Redesigning a nanobody against a fungal TUDOR domain protein

An aspartate in a target loop sits among aromatic rings from the nanobody, with a lysine reaching for its backbone. The target is the hypervirulence associated protein TUDOR domain-containing protein from Agaricomycetes, possibly just one domain of it. All structures and changes in binding described here come from computation, not experiment.

Target sequence: MSSIKVSWKNPNEYKNQPAKKQEVETDVKDSSQSSAAERKGATEAIIRGGIHKSQPGGDQKEHVTVDYKKADGDHVTTKHVYVNP

Starting nanobody: QVQLVETGGGLVQAGGSLRLSCVASGGTSDIYFMGWFRQAPGKERDFVAGILITTGRTYYQDSVKGRFTISRDNAKNTVYLQMNSLKPEDTAVYYCKAVVFGSSPDAPDYNVWGRGTLVTVSS

Numbering runs sequentially along each chain, not by an antibody scheme. That aspartate is target D72, in a loop running from A71 to D74. The site also includes strand residues such as E44, I46 and K69, and loop residues K9, P11 and R48. Each variant is built on the best design so far and compared with it, and all substitutions are in the binder.

1. F33 in CDR1 rests against target D72 and G73. Would F33->L be expected to raise or lower binding? Prediction: Lower it, most likely. The modelled complex is too uncertain to show where leucine sits. In this setting, the broad ring may supply support that the smaller side chain cannot. The starting design stays.

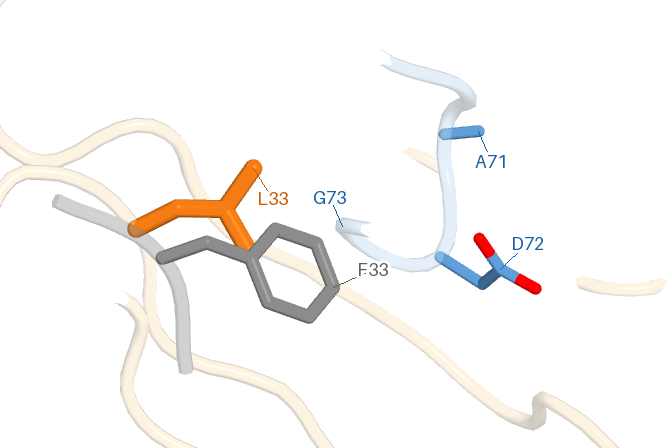
F33->L near target A71, D72 and G73, with the old side chain gray, the new one orange and target residues blue. These views use one predicted model apiece and draw its polar contacts as dashes; the description keeps to bonds found in a majority of the models.

2. Y32 in CDR1 lies against target I46 and K69, and hydrogen bonds to K69 and the G73 backbone. L52 in CDR2 grazes target S7, E44 and I46. Is the effect of Y32->F with L52->V on affinity positive, negative, or null? Prediction: Positive, and large. F32 gives up the hydrogen bonds but contacts E44 as well as I46 and K69, while V52 settles against E44. A closer nonpolar fit may outweigh the lost bonds, though neither substitution can be credited alone. Both are carried forward.

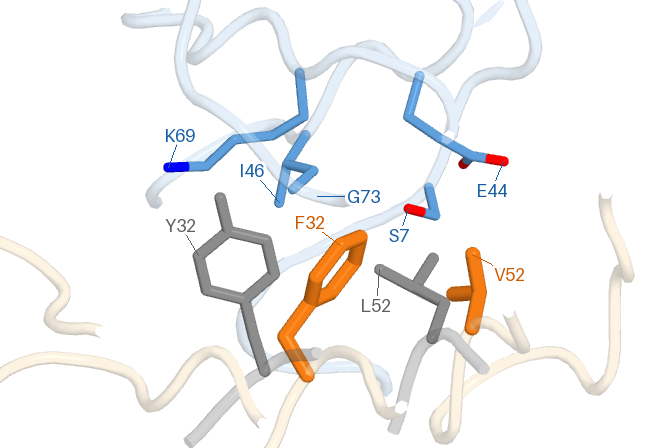
Y32->F and L52->V, shown with target S7, E44, I46, K69 and G73.

3. Binder F33 still contacts target D72 and G73. With F33->V, is binding increased, decreased, or unchanged? Prediction: Decreased, by a wide margin. No reliable arrangement of the complex emerges. Valine is short and branches next to the backbone, which may suit this spot poorly. F33 stays.

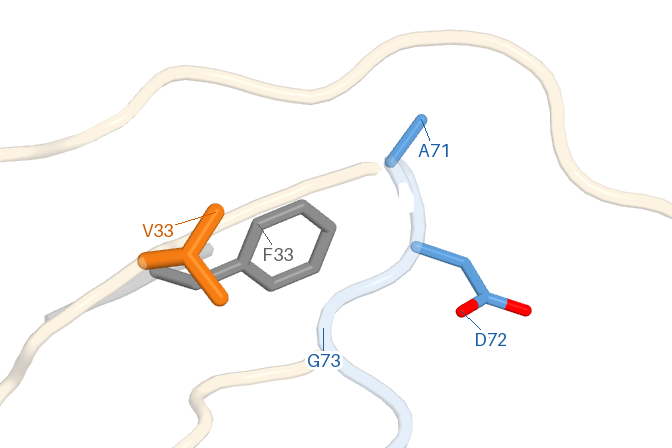
F33->V beside target A71, D72 and G73.

4. With F32 and V52 now in place, what does F33->L, replacing the ring against target D72 and G73, do to binding? Prediction: It strengthens binding. L33 only brushes A71 and G73, but other contacts shift. In CDR3, V99 meets target K69, and the backbones of S104 and P105 hydrogen bond to target K9. Binder V52 loses its contact with E44, and Y59 its bond to T43. Leucine may let the loops settle differently, and the contrast with variant 1 suggests that this depends on the residues at 32, 52 or both. L33 is kept.

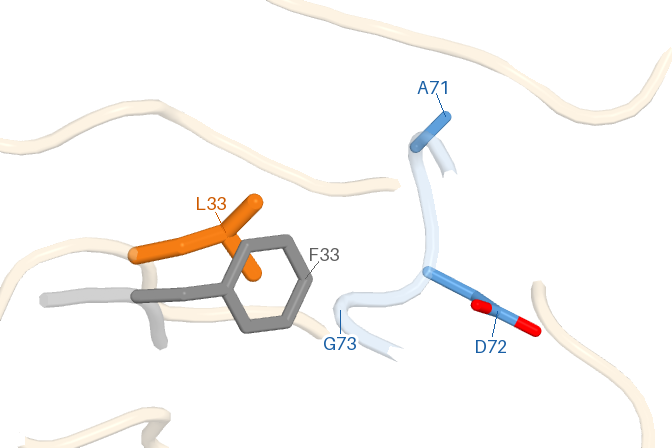
F33->L with target A71, D72 and G73.

5. F101 in CDR3 lies against target K9 and I46. Does F101->D make the nanobody a weaker binder? Prediction: Yes, much weaker. The binder can no longer be placed with any certainty. Aspartate could in principle pair with lysine, but this position probably needs a nonpolar surface to cover isoleucine and the lysine's hydrocarbon stem. F101 stays.

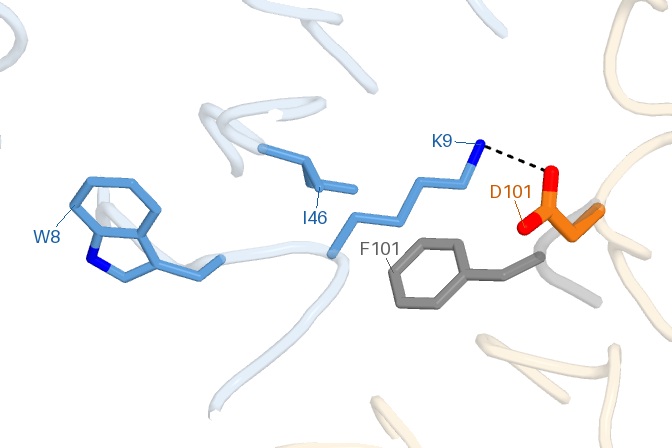
F101->D near target W8, K9 and I46.

6. In CDR3, K97 hydrogen bonds to the target D72 backbone and forms a salt bridge with D74. D109 pairs with target K9 and K69, while lying near the like-charged D67. Would K97->Y with D109->R be expected to raise or lower binding? Prediction: Lower it sharply, most likely. The model offers no dependable contacts. Tyrosine cannot replace the charge pairing with D74, and arginine would bring positive charge toward the lysines, so either could be responsible. Neither is kept.

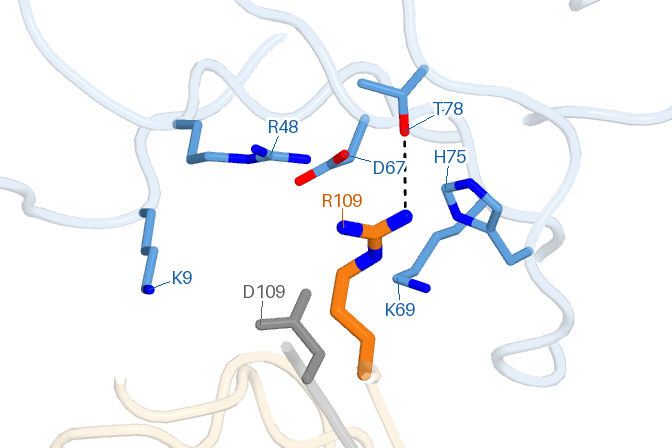
D109->R amid target K9, R48, D67, K69, H75 and T78.

7. Binder L33 makes only glancing contact with target A71 and G73. Is the effect of L33->P on affinity positive, negative, or null? Prediction: Negative, and strongly so. The binding mode becomes uncertain. Proline restricts the backbone and removes its amide hydrogen, so it may distort CDR1 even though little direct contact is at stake. L33 stays.

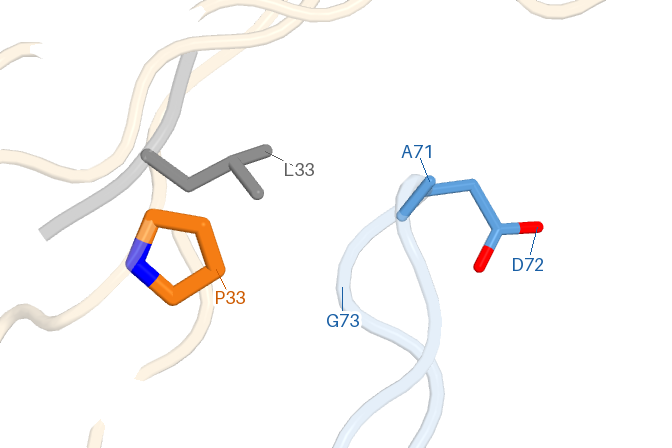
L33->P beside target A71, D72 and G73.

8. T54 in CDR2 has no consistent contact with the target. Does T54->R leave binding increased, decreased, or unchanged? Prediction: Increased. R54 hydrogen bonds to the backbone of target W8 and K9 and leans on P11, while binder Y59 regains its bond to T43. Arginine's length and hydrogen bond donors probably let it reach backbone carbonyls that threonine cannot. R54 joins the best design so far.

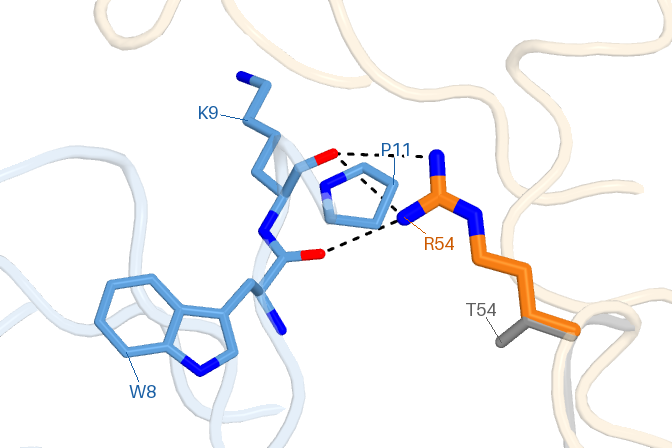
T54->R with target W8, K9 and P11.

9. Its CDR2 neighbour T55 also makes no lasting target contact. What does T55->E do to binding? Prediction: Nothing notable; binding holds about steady. E55 skims target V6 and S7. Elsewhere, binder L33 moves against G73 and Y59 loses its bond to T43. The glutamate finds no charged partner, which may explain the small effect. T55 stays.

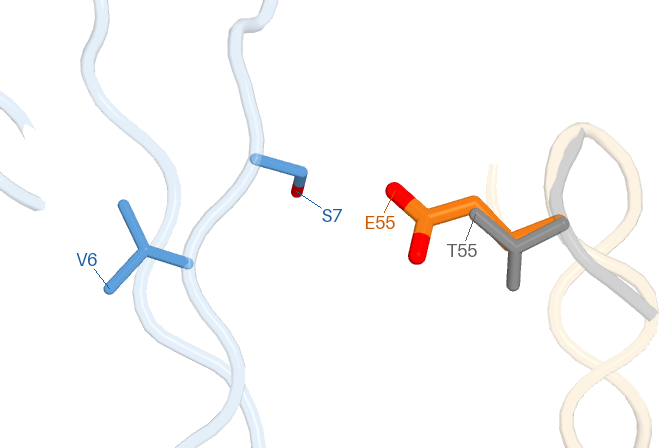
T55->E near target V6 and S7.

10. A107 in CDR3 hydrogen bonds through its backbone to target K9, while T55 remains clear of the target. Does T55->E with A107->T make this a weaker binder? Prediction: No, binding is essentially unchanged. E55 grazes S7, T107 keeps the backbone bond, and L33 contacts G73. The binder's P105 bond to K9 and D106 salt bridge with R48 disappear, suggesting that they are dispensable or offset here. Neither substitution is kept.

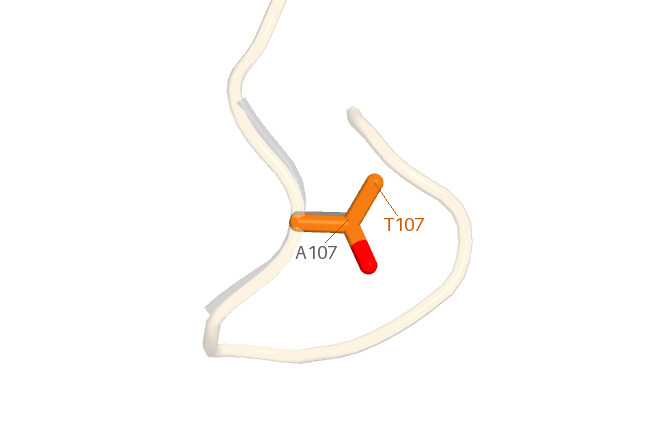
A107->T, with no target residue close enough to be drawn.

11. V99 in CDR3 nestles against target K69 and G73. Would V99->P be expected to raise or lower binding? Prediction: Lower it greatly, most likely. The complex has no trustworthy modelled structure. Proline is close to valine in size, so the likelier problem is a backbone constraint that misdirects CDR3. V99 stays.

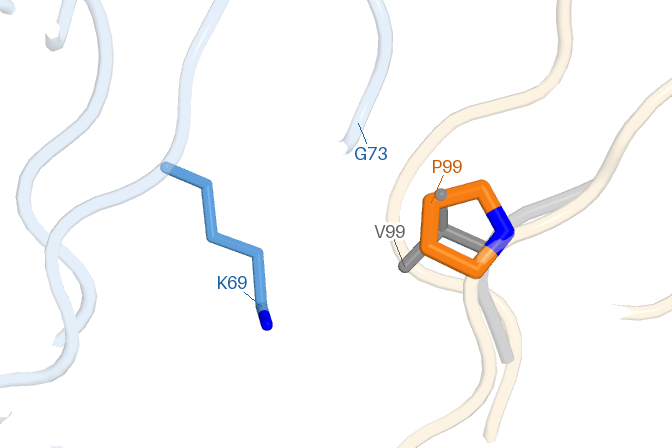
V99->P beside target K69 and G73.

12. Binder A107 reaches target K9 through a backbone hydrogen bond. Is the effect of A107->T alone on affinity positive, negative, or null? Prediction: Null, or close to it. The bond persists, as a main-chain interaction can when the side chain changes. Binder P105 again loses its bond to K9, and D106 its salt bridge with R48, at little apparent cost. A107 stays.

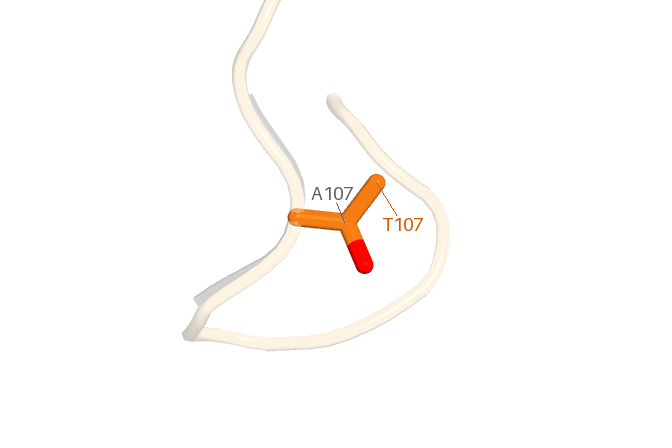
A107->T, where no target residue lies near enough to appear.

13. G102 in CDR3 lightly touches target K9. With G102->R, is binding increased, decreased, or unchanged? Prediction: Decreased. R102 gains a backbone hydrogen bond to K9, but binder A107 loses its own, and both P105 and D106 lose contact with target R48. Glycine may permit a loop shape that arginine disfavors, and added positive charge may be unwelcome near K9 and R48. G102 stays.

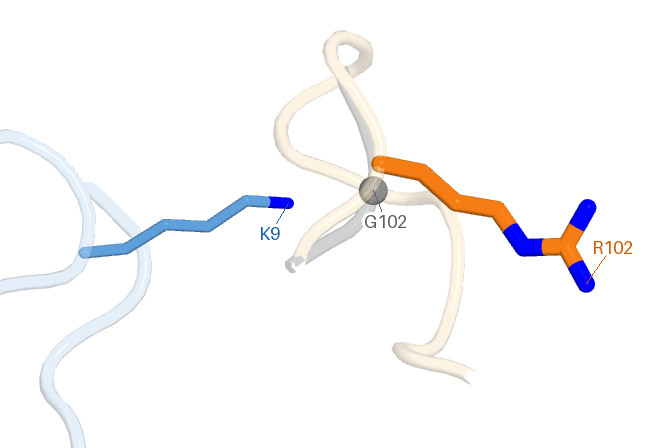
G102->R next to target K9.

14. Y59 in CDR2 hydrogen bonds to target T43 and E44 and lies against both, as well as A71. Binder A107 has its backbone bond to K9. What does Y59->L with A107->I do to binding? Prediction: It weakens binding greatly. L59 retains only the A71 contact. I107 keeps the backbone bond, while the P105 bond to K9 and the D106 salt bridge with R48 go. Those same losses were tolerated with threonine at 107, so the missing tyrosine is the likelier cause, though it is not tested alone. Both substitutions are dropped.

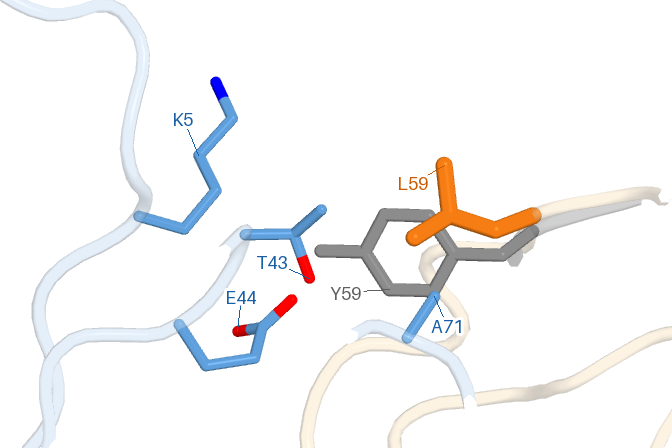
Y59->L with target K5, T43, E44 and A71.

15. Binder Y59 engages target T43, E44 and A71, and binder F101 covers K9 and I46. Does Y59->G with F101->T make this a weaker binder? Prediction: Yes, far weaker. No convincing placement on the target remains. Removing both rings probably strips contact from separate parts of the site, but their shares of the loss cannot be separated. Both aromatics stay.

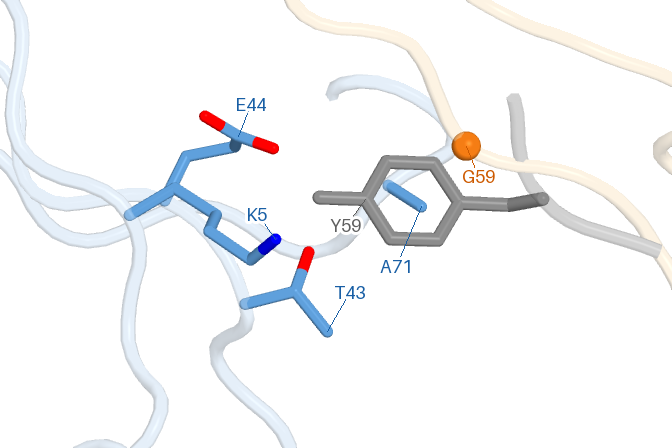
Y59->G near target K5, T43, E44 and A71.

16. D106 in CDR3 forms a salt bridge with target R48. Would D106->N be expected to raise or lower binding? Prediction: Neither; it would likely leave binding about unchanged. N106 hydrogen bonds to R48 instead, suggesting that a full negative charge is unnecessary here. D106 stays.

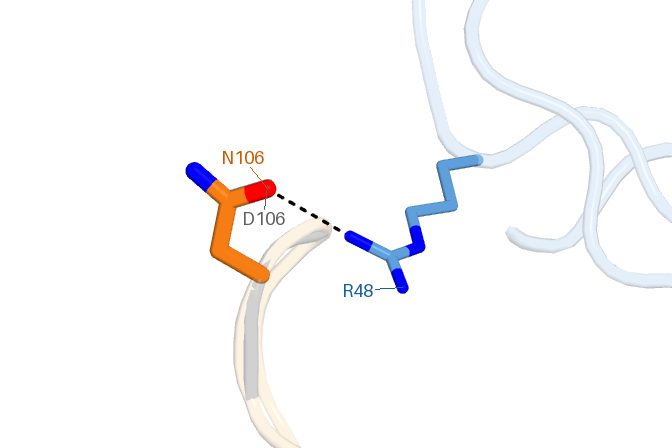
D106->N beside target R48.

The best design overall is variant 8, which carries Y32->F, F33->L, L52->V and T54->R and is predicted to bind far better than the starting nanobody. Its interface is modelled with confidence.

Final sequence: QVQLVETGGGLVQAGGSLRLSCVASGGTSDIFLMGWFRQAPGKERDFVAGIVIRTGRTYYQDSVKGRFTISRDNAKNTVYLQMNSLKPEDTAVYYCKAVVFGSSPDAPDYNVWGRGTLVTVSS

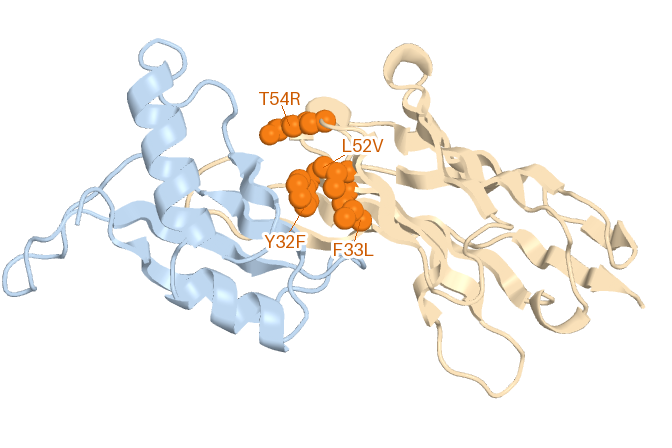
The whole final complex, with the target pale blue, the binder pale orange and side chains that differ from the start shown as orange spheres.

What does this target want from a binder? The predictions favor nonpolar cover for target I46, supplied by binder F32 and F101, and a tyrosine at 59 that offers both a ring and hydrogen bonds to target T43 and E44. Binder V99 rests on K69 and G73, and framework F37 and F47 flank D72, although these framework positions are never varied. Leucine is favored at 33, but only in the design that already has F32 and V52.

Among polar contacts, the predictions favor arginine at 54 reaching the target W8 and K9 backbone. They also favor retaining K97 opposite D74 and D109 opposite K9 and K69, a pair tested only together. Binder R57 pairs with E44 in both the starting and final models. Positions 55, 106 and 107 tolerate glutamate, asparagine and threonine respectively, without predicted gain.

The predictions argue against proline at 33 or 99, valine at 33, aspartate at 101, arginine in place of G102, and combinations that remove the tyrosine at 59.